# Swapping residues in a nanobody against a bacterial DNA methyltransferase

Target, a bacterial DNA methyltransferase: MQPFTQRVISVIRSIPPGRVMSYGQVAAAAGSPRAARQVVRILHSSSEKHGLPWHRVVNKLGEVAIQEEEGRYTQRVLLEGEGVEFGLGGRIDLEEYAHIPELESEPEPDEVDTDPDDIL

Starting nanobody: QVQLVEYGGGSVQAGGYLRLSCVASGSSFSFANMGWYRQAPGKERELVASIISDGYTVYADSVKGRFTISRDNAKNTVYLQMNSLKPEDTAVYYCAALSLRGGPKTYWGQGTQVTVSS

Backbone model:
Amino acid sequence: MQPFTQRVISVIRSIPPGRVMSYGQVAAAAGSPRAARQVVRILHSSSEKHGLPWHRVVNKLGEVAIQEEEGRYTQRVLLEGEGVEFGLGGRIDLEEYAHIPELESEPEPDEVDTDPDDIL
Amino acid sequence: QVQLVEYGGGSVQAGGYLRLSCVASGSSFSFANMGWYRQAPGKERELVASIISDGYTVYADSVKGRFTISRDNAKNTVYLQMNSLKPEDTAVYYCAALSLRGGPKTYWGQGTQVTVSS
Repeated sequence: MQPFTQRVISVIRSIPPGRVMSYGQVAAAAGSPRAARQVVRILHSSSEKHGLPWHRVVNKLGEVAIQEEEGRYTQRVLLEGEGVEFGLGGRIDLEEYAHIPELESEPEPDEVDTDPDDIL
Repeated sequence: QVQLVEYGGGSVQAGGYLRLSCVASGSSFSFANMGWYRQAPGKERELVASIISDGYTVYADSVKGRFTISRDNAKNTVYLQMNSLKPEDTAVYYCAALSLRGGPKTYWGQGTQVTVSS
């Protein structure tokens, strides 16, 4: 497993119930602030295998970003069950609900894919 | 190809119990989420209970304390223990599984009838 992937899994696993992180925040905490799209790929490939709380990761607008309608509904219901409130437009107030993970060391740039999709 | 098959539906009197199971075939790994939905006549399908791969669970308010969802990842099976059944629990119960591999996709069973009479 690549070091960045392992760090992403660790960051996501650390998100407590009732808190969320954006894809970009996860990427930054894992050492590559511009790798939000790689975080999406890791969630898709690793959540089932590693038992990740995938539902606690949202986009930077506080929106559930899953495009598949039933998966989007499922993620919302899971978060509501943890006490997360959705406001107007289906947006979570990230200032209230964001988890701020503790970094063990200052991250260094990685050679991972850095896609400029800023909504993640 | 992923297929979900529900078992354990039937008719019971109010206050009774049933245990539903849903077996997933065509996949050798855990889903990101498995759950139970229900649809009563004239109503929209609603979530009853959901469990993600780490064991975290969510329940509809109407079933909290009466229903318990559990999952056996080795068997690709999800269970719903339904206790203290009420006539308003009468519905077709559907198993659903969410896969994230290759992009999010939800798979559905064909449903099993649960009928609770007074």

The site is mostly helical. The nanobody's CDR1 meets target W54, CDR2 lies against target L78, G81 and E82, and CDR3 spans target H44, E48, W54, I66, E68 and E70. Framework residues add contacts around target Y73 and V77.

Every structure and binding effect here is a computed prediction, and none is measured. Numbering runs sequentially along each chain, without an antibody scheme. Target residues are labelled as such, and all others belong to the binder. The starting nanobody is the first running best.

## 1. S30K and S50G

Following S30K and S50G, the target is predicted to be bound far worse than by the running best. S30 only grazes target E48, as S50 does target T74 and L78. The mutant has no reliable modelled placement, and such light contacts do not explain so large a loss.

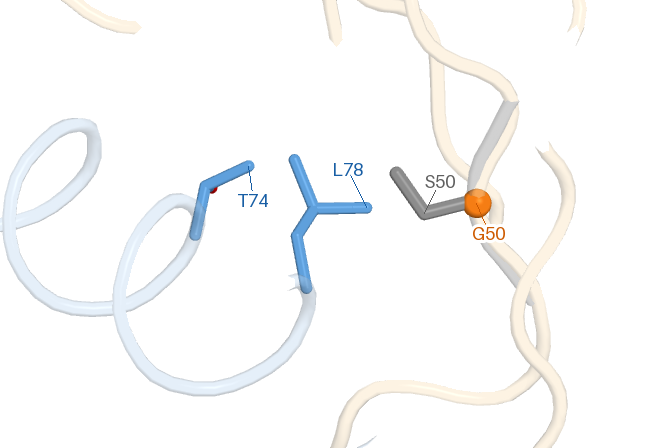
S50G, laid onto the earlier pose near target T74 and L78, with the old side chain gray, the new orange and target residues blue. Only one of the repeated predictions is pictured each time, with dashes for its possible hydrogen bonds; the text counts only contacts that most of the models share.

## 2. S30N, P104M and K105R

The S30N, P104M, K105R mutant is modelled to engage the target far less strongly than the running best does. P104 rests against target I66, while S30 and K105 merely brush target E48 and E68, respectively. No dependable complex emerges. Losing proline's rigidity may loosen CDR3, though no swap is isolated.

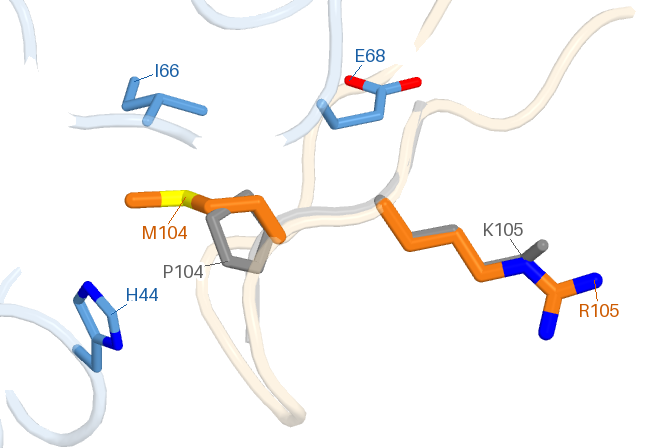
P104M and K105R with target H44, I66 and E68.

## 3. V58I and L98Y

Here V58I and L98Y are examined. Predicted binding is greatly diminished by them. V58 sits against target L78 and G81, and L98 against target W54 and G71, but the mutant cannot be placed with confidence. Isoleucine adds just one carbon, so tyrosine's bulky ring seems the likelier misfit.

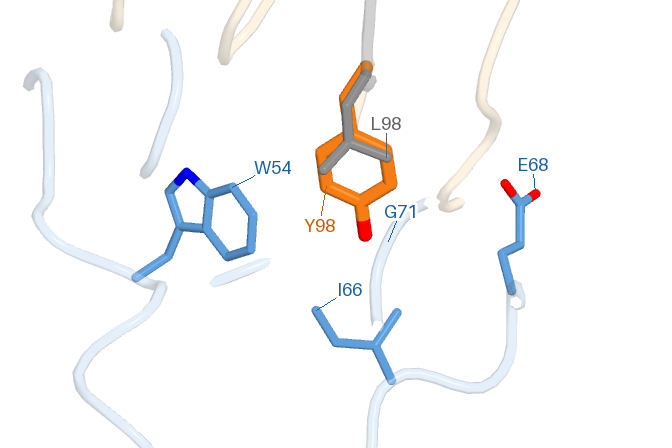
L98Y with target W54, I66, E68 and G71.

## 4. N33T and Y56R

If the binder is given N33T and Y56R, it is expected to bind the target far worse. N33 lies against target T74, whereas T33 finds no steady partner. Y56 leans on target E82, whereas R56 hydrogen-bonds to the backbone of target P17, outside the original site. The binder shifts, separating A32 from target W54 and Y37 from target Y73, which probably costs more than the new bond returns.

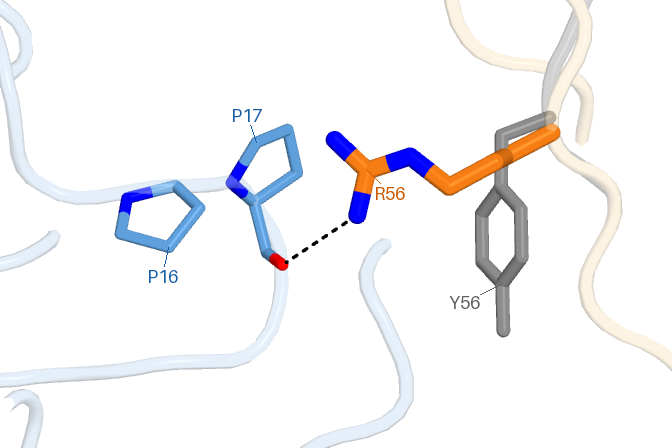
Y56R near target P16 and P17, with the old binder laid onto the new pose.

## 5. F29V, A32Y and L100F

The F29V, A32Y, L100F mutant looks, in the prediction, like a far worse binder than the running best. F29 scarcely reaches target E48. A32 lies against target W54 and makes a backbone hydrogen bond to it, while L100 covers target H44 and W54. The mutant yields no trustworthy pose, perhaps because tyrosine cannot fit where alanine sits so close.

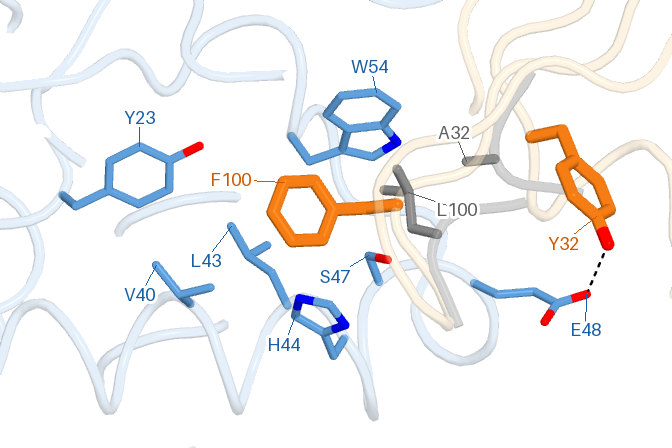
L100F and A32Y with target residues including H44, S47, E48 and W54.

## 6. A32L and L100H

Following A32L and L100H, the target is expected to be bound much more weakly than by the running best. Both original residues press on target W54, and no convincing complex survives their replacement. Leucine may crowd that ring, and the more polar histidine may cover it poorly, but the two effects cannot be separated.

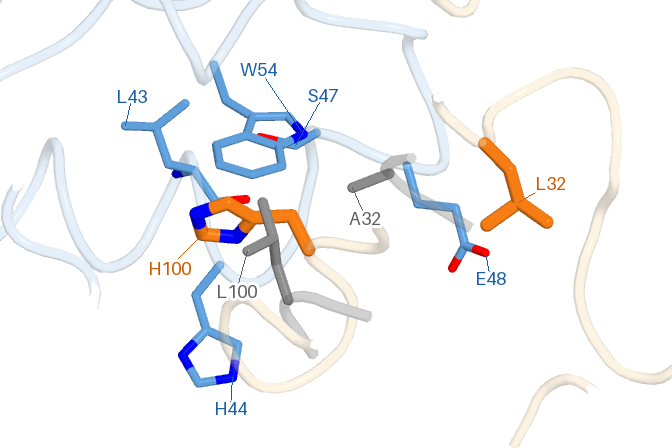
L100H and A32L with target L43, H44, S47, E48 and W54.

## 7. F29T and Y56I

The F29T, Y56I mutant is predicted to engage the target more strongly than the running best does. T29 gives up a marginal contact with target E48. Position 56 moves from target E82 to target H55, which I52 now touches too. A compact hydrophobic side chain may seat CDR2 better, although F29T could contribute. Both swaps carry forward.

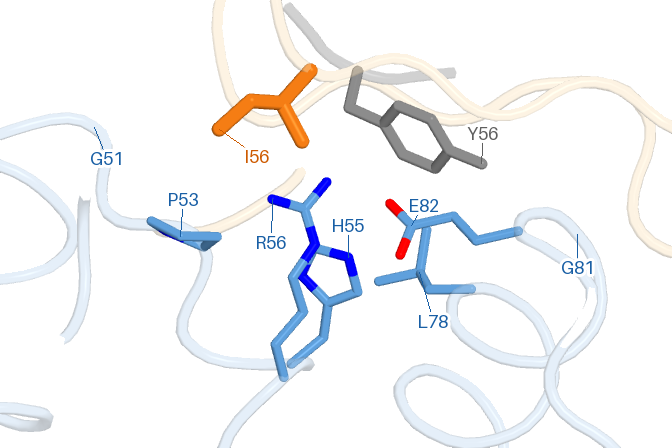
Y56I with target residues including P53, H55, L78 and E82.

## 8. S30R, N33A and L100F

Here S30R, N33A and L100F are examined. Computed binding falls sharply. In the running best, S30 hydrogen-bonds to target E48, which R30 only skims. A33 keeps a faint contact with target W54 but loses those with target T74 and L78. F100 adds target S47 and I66 to leucine's contacts, plus a backbone hydrogen bond to target E48. Backbone bonds from R101 to target H44 and from T106 to target E68 disappear, so the losses may outweigh the wider packing.

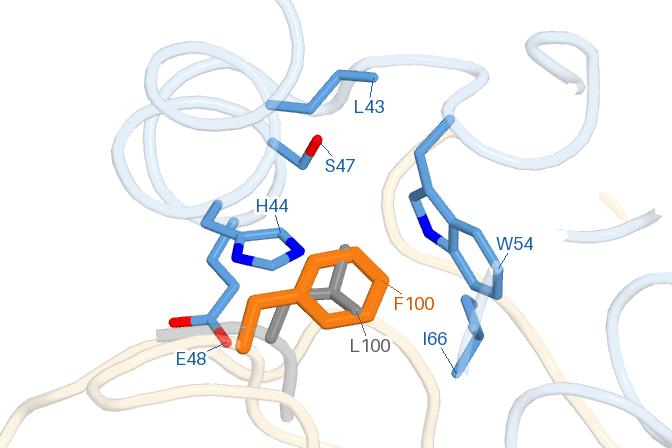
L100F with target L43, H44, S47, E48, W54 and I66.

## 9. S30N, I56Y and R101G

Given S30N, I56Y and R101G, the binder is predicted to bind the target worse. N30 loses the hydrogen bond to target E48, while G101 keeps the backbone bond to target H44. Y56 hydrogen-bonds to the backbone of target L78, G81 and E82, and R45 gains a salt bridge with target E70. However, positions 52 and 56 both leave target H55, and T106 loses its backbone bond to target E68. The new polar contacts apparently do not compensate.

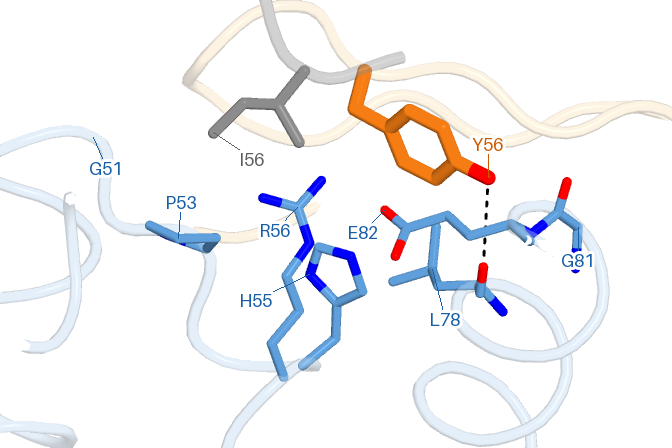
I56Y with target residues including H55, L78, G81 and E82.

## 10. V58I and L100F

The V58I, L100F mutant looks, as modelled, like a better binder than the running best. I58 keeps target L78 and G81 and also reaches target E82. F100 keeps target H44 and W54, adds target S47 and I66, and makes a backbone hydrogen bond to target E48. Fuller packing seems to outweigh losing I52's contact with target W54 and R101's bond to target H44.

Both swaps carry forward. Each appears earlier in a losing mutant, which suggests that the accompanying swaps or the background cause those losses.

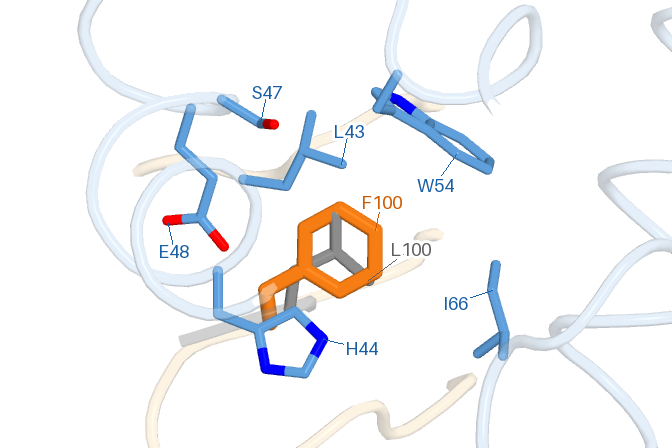
L100F among target L43, H44, S47, E48, W54 and I66.

## 11. A32P, N33A and I58V

Following A32P, N33A and I58V, the target is predicted to be bound far worse than by the running best. A32 and N33 both lie against target W54, and I58 spans target L78, G81 and E82. The mutant has no credible placement. Proline lacks a backbone NH and could disrupt the hydrogen bond to target W54, while the other swaps remove packing surface.

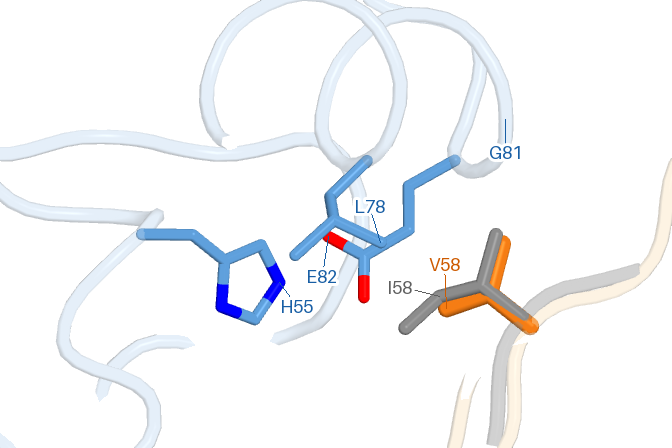
I58V, laid onto the earlier pose, with target H55, L78, G81 and E82.

## 12. S53K, P104E and T106S

The S53K, P104E, T106S mutant is computed to engage the target far less strongly than the running best does. S53 hardly meets target G51, but P104 rests on target H44 and I66, and T106 hydrogen-bonds to target E68 and touches target E70. No reliable pose remains. Glutamate plausibly suits neither the hydrophobic target I66 nor the nearby acids, though the other swaps may share the blame.

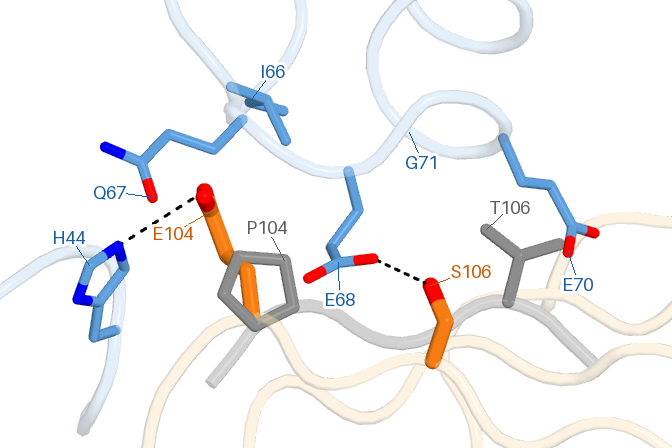
P104E and T106S with target H44, I66, Q67, E68, E70 and G71.

## 13. S30R and G102D

Here S30R and G102D are examined. Predicted binding is essentially unaffected, and the running best stays. Position 30 only brushes target E48 before and after, and position 102 has no steady partner either way. Tolerance of arginine here casts suspicion on N33A in mutant 8, although S30 has a hydrogen bond to lose in that background.

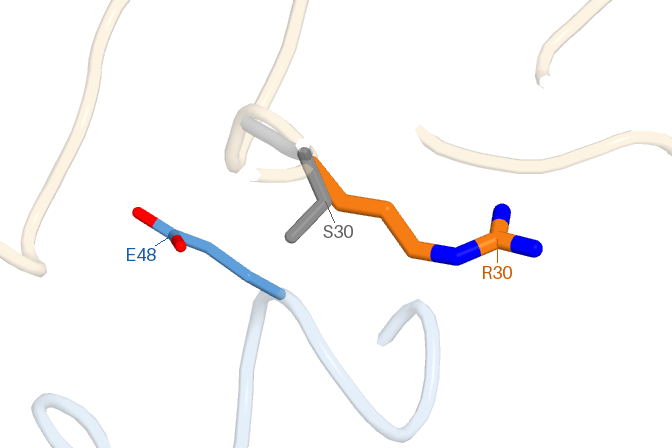
S30R beside target E48.

## 14. S30R, I56R and I58V

If the binder is given S30R, I56R and I58V, it is expected to bind the target far worse. S30 is peripheral, whereas I56 now sits on target P53 and I58 covers target L78, G81 and E82. The mutant finds no settled placement. Since mutant 13 tolerates S30R, disrupted CDR2 packing is the likelier cause.

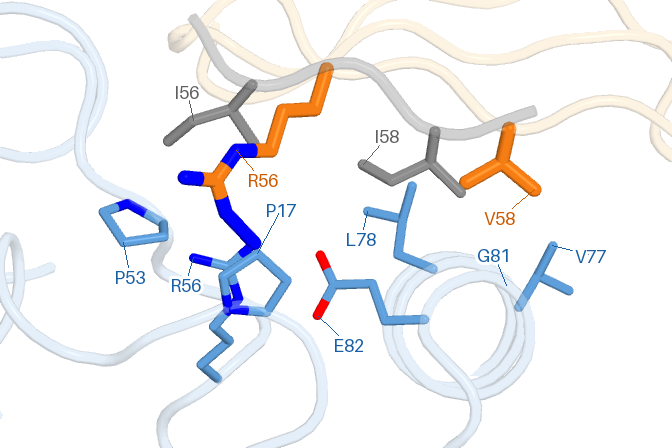
I56R and I58V with target residues including P53, L78, G81 and E82.

## 15. N33T, T57K and R101S

The N33T, T57K, R101S mutant looks, by prediction, like a better binder than the running best. T33 lies against target W54, as N33 does. Position 57 still has no steady contact, and S101 drops a faint one with target E48. Elsewhere, S30 settles against target E48 and I52 against target G51, so the benefit may be indirect.

All three swaps carry forward. The presence of T33 here points to Y56R as the likelier problem in mutant 4.

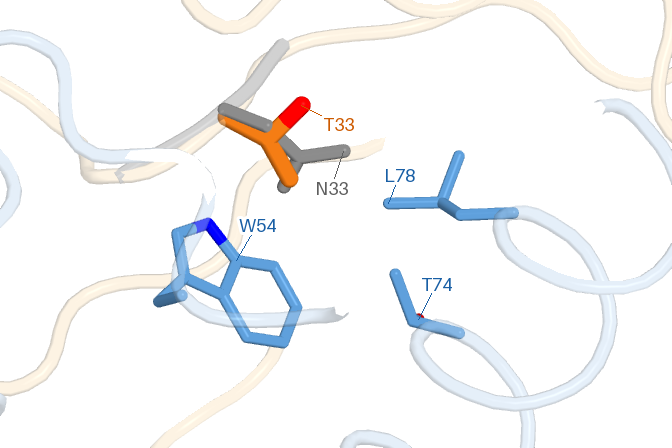
N33T with target W54, T74 and L78.

## 16. A32I and I58V

Following A32I and I58V, modelled binding is far weaker than for the running best. I32 touches target S47, E48 and W54 but loses the backbone hydrogen bond to that tryptophan, and V58 no longer reaches target E82. T33 trades packing on target W54 for a hydrogen bond, I52 leaves target G51, and T106 loses its backbone bond to target E68. Bulk at position 32 may push the backbone away, though I58V could also matter.

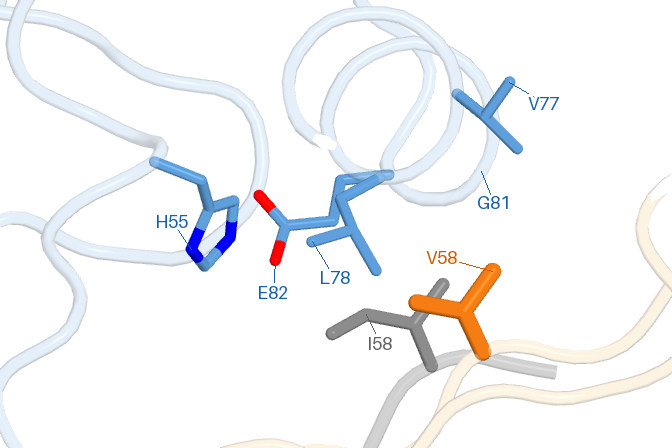
I58V with target H55, V77, L78, G81 and E82.

## 17. S53D and L98M

The S53D, L98M mutant is predicted to engage the target far less strongly than the running best does. D53 remains marginal, skimming target E48 and K49 as well as target G51. M98 keeps target W54 and adds target G71. T33 gains a hydrogen bond to target W54, but A32 loses both its bond and its packing there, and T106 loses its bond to the backbone of target G71. The longer methionine may displace these neighbours.

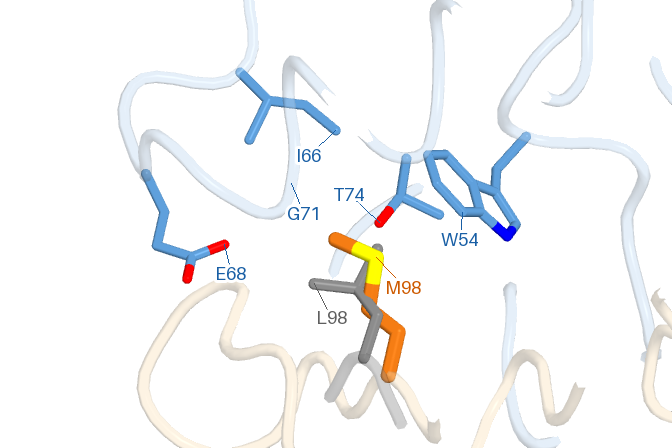
L98M with target W54, I66, E68, G71 and T74.

## What the target wants from a binder

The best design overall is mutant 15, which carries F29T, N33T, Y56I, T57K, V58I, L100F and R101S. It is predicted to bind far better than the starting nanobody, with a confidently modelled interface.

Final nanobody: QVQLVEYGGGSVQAGGYLRLSCVASGSSTSFATMGWYRQAPGKERELVASIISDGIKIYADSVKGRFTISRDNAKNTVYLQMNSLKPEDTAVYYCAALSFSGGPKTYWGQGTQVTVSS

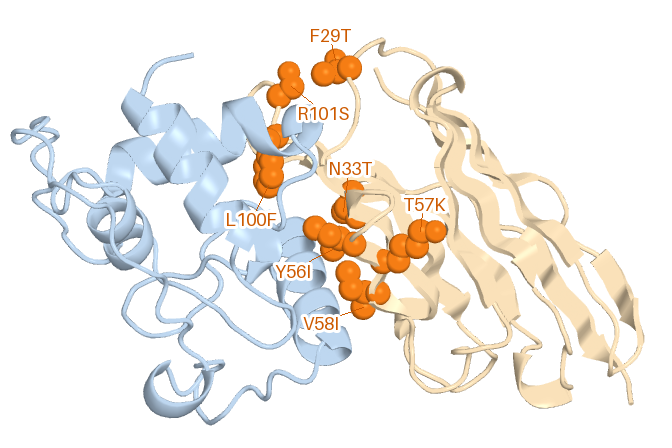
The final complex, with the target pale blue, the binder pale orange and side chains that differ from the start as orange spheres.

The predictions favor a close fit around target W54, supplied by A32, T33, I52, L98 and F100. Position 32 appears to need a small side chain that preserves its backbone hydrogen bond. Leucine is preferred at 98, while 100 has room for an aromatic ring reaching target H44, S47 and I66.

In CDR2, they favor branched hydrophobic residues, with I56 on target P53 and I58 across target L78, G81 and E82. Y37 and L47 cover target V77, and P104 meets target H44 and I66. The acids take polar partners: S30 for target E48, T106 for target E68 and R45 for target E70.

The predictions disfavor bulk or proline at 32, alanine at 33, arginine at 56, a return to valine at 58, and the replacements tried for L98 and P104. These swaps all come with others, so each warning is an inference. New contacts alone do not ensure a predicted gain, and every improved mutant adds packing while keeping A32 anchored to target W54.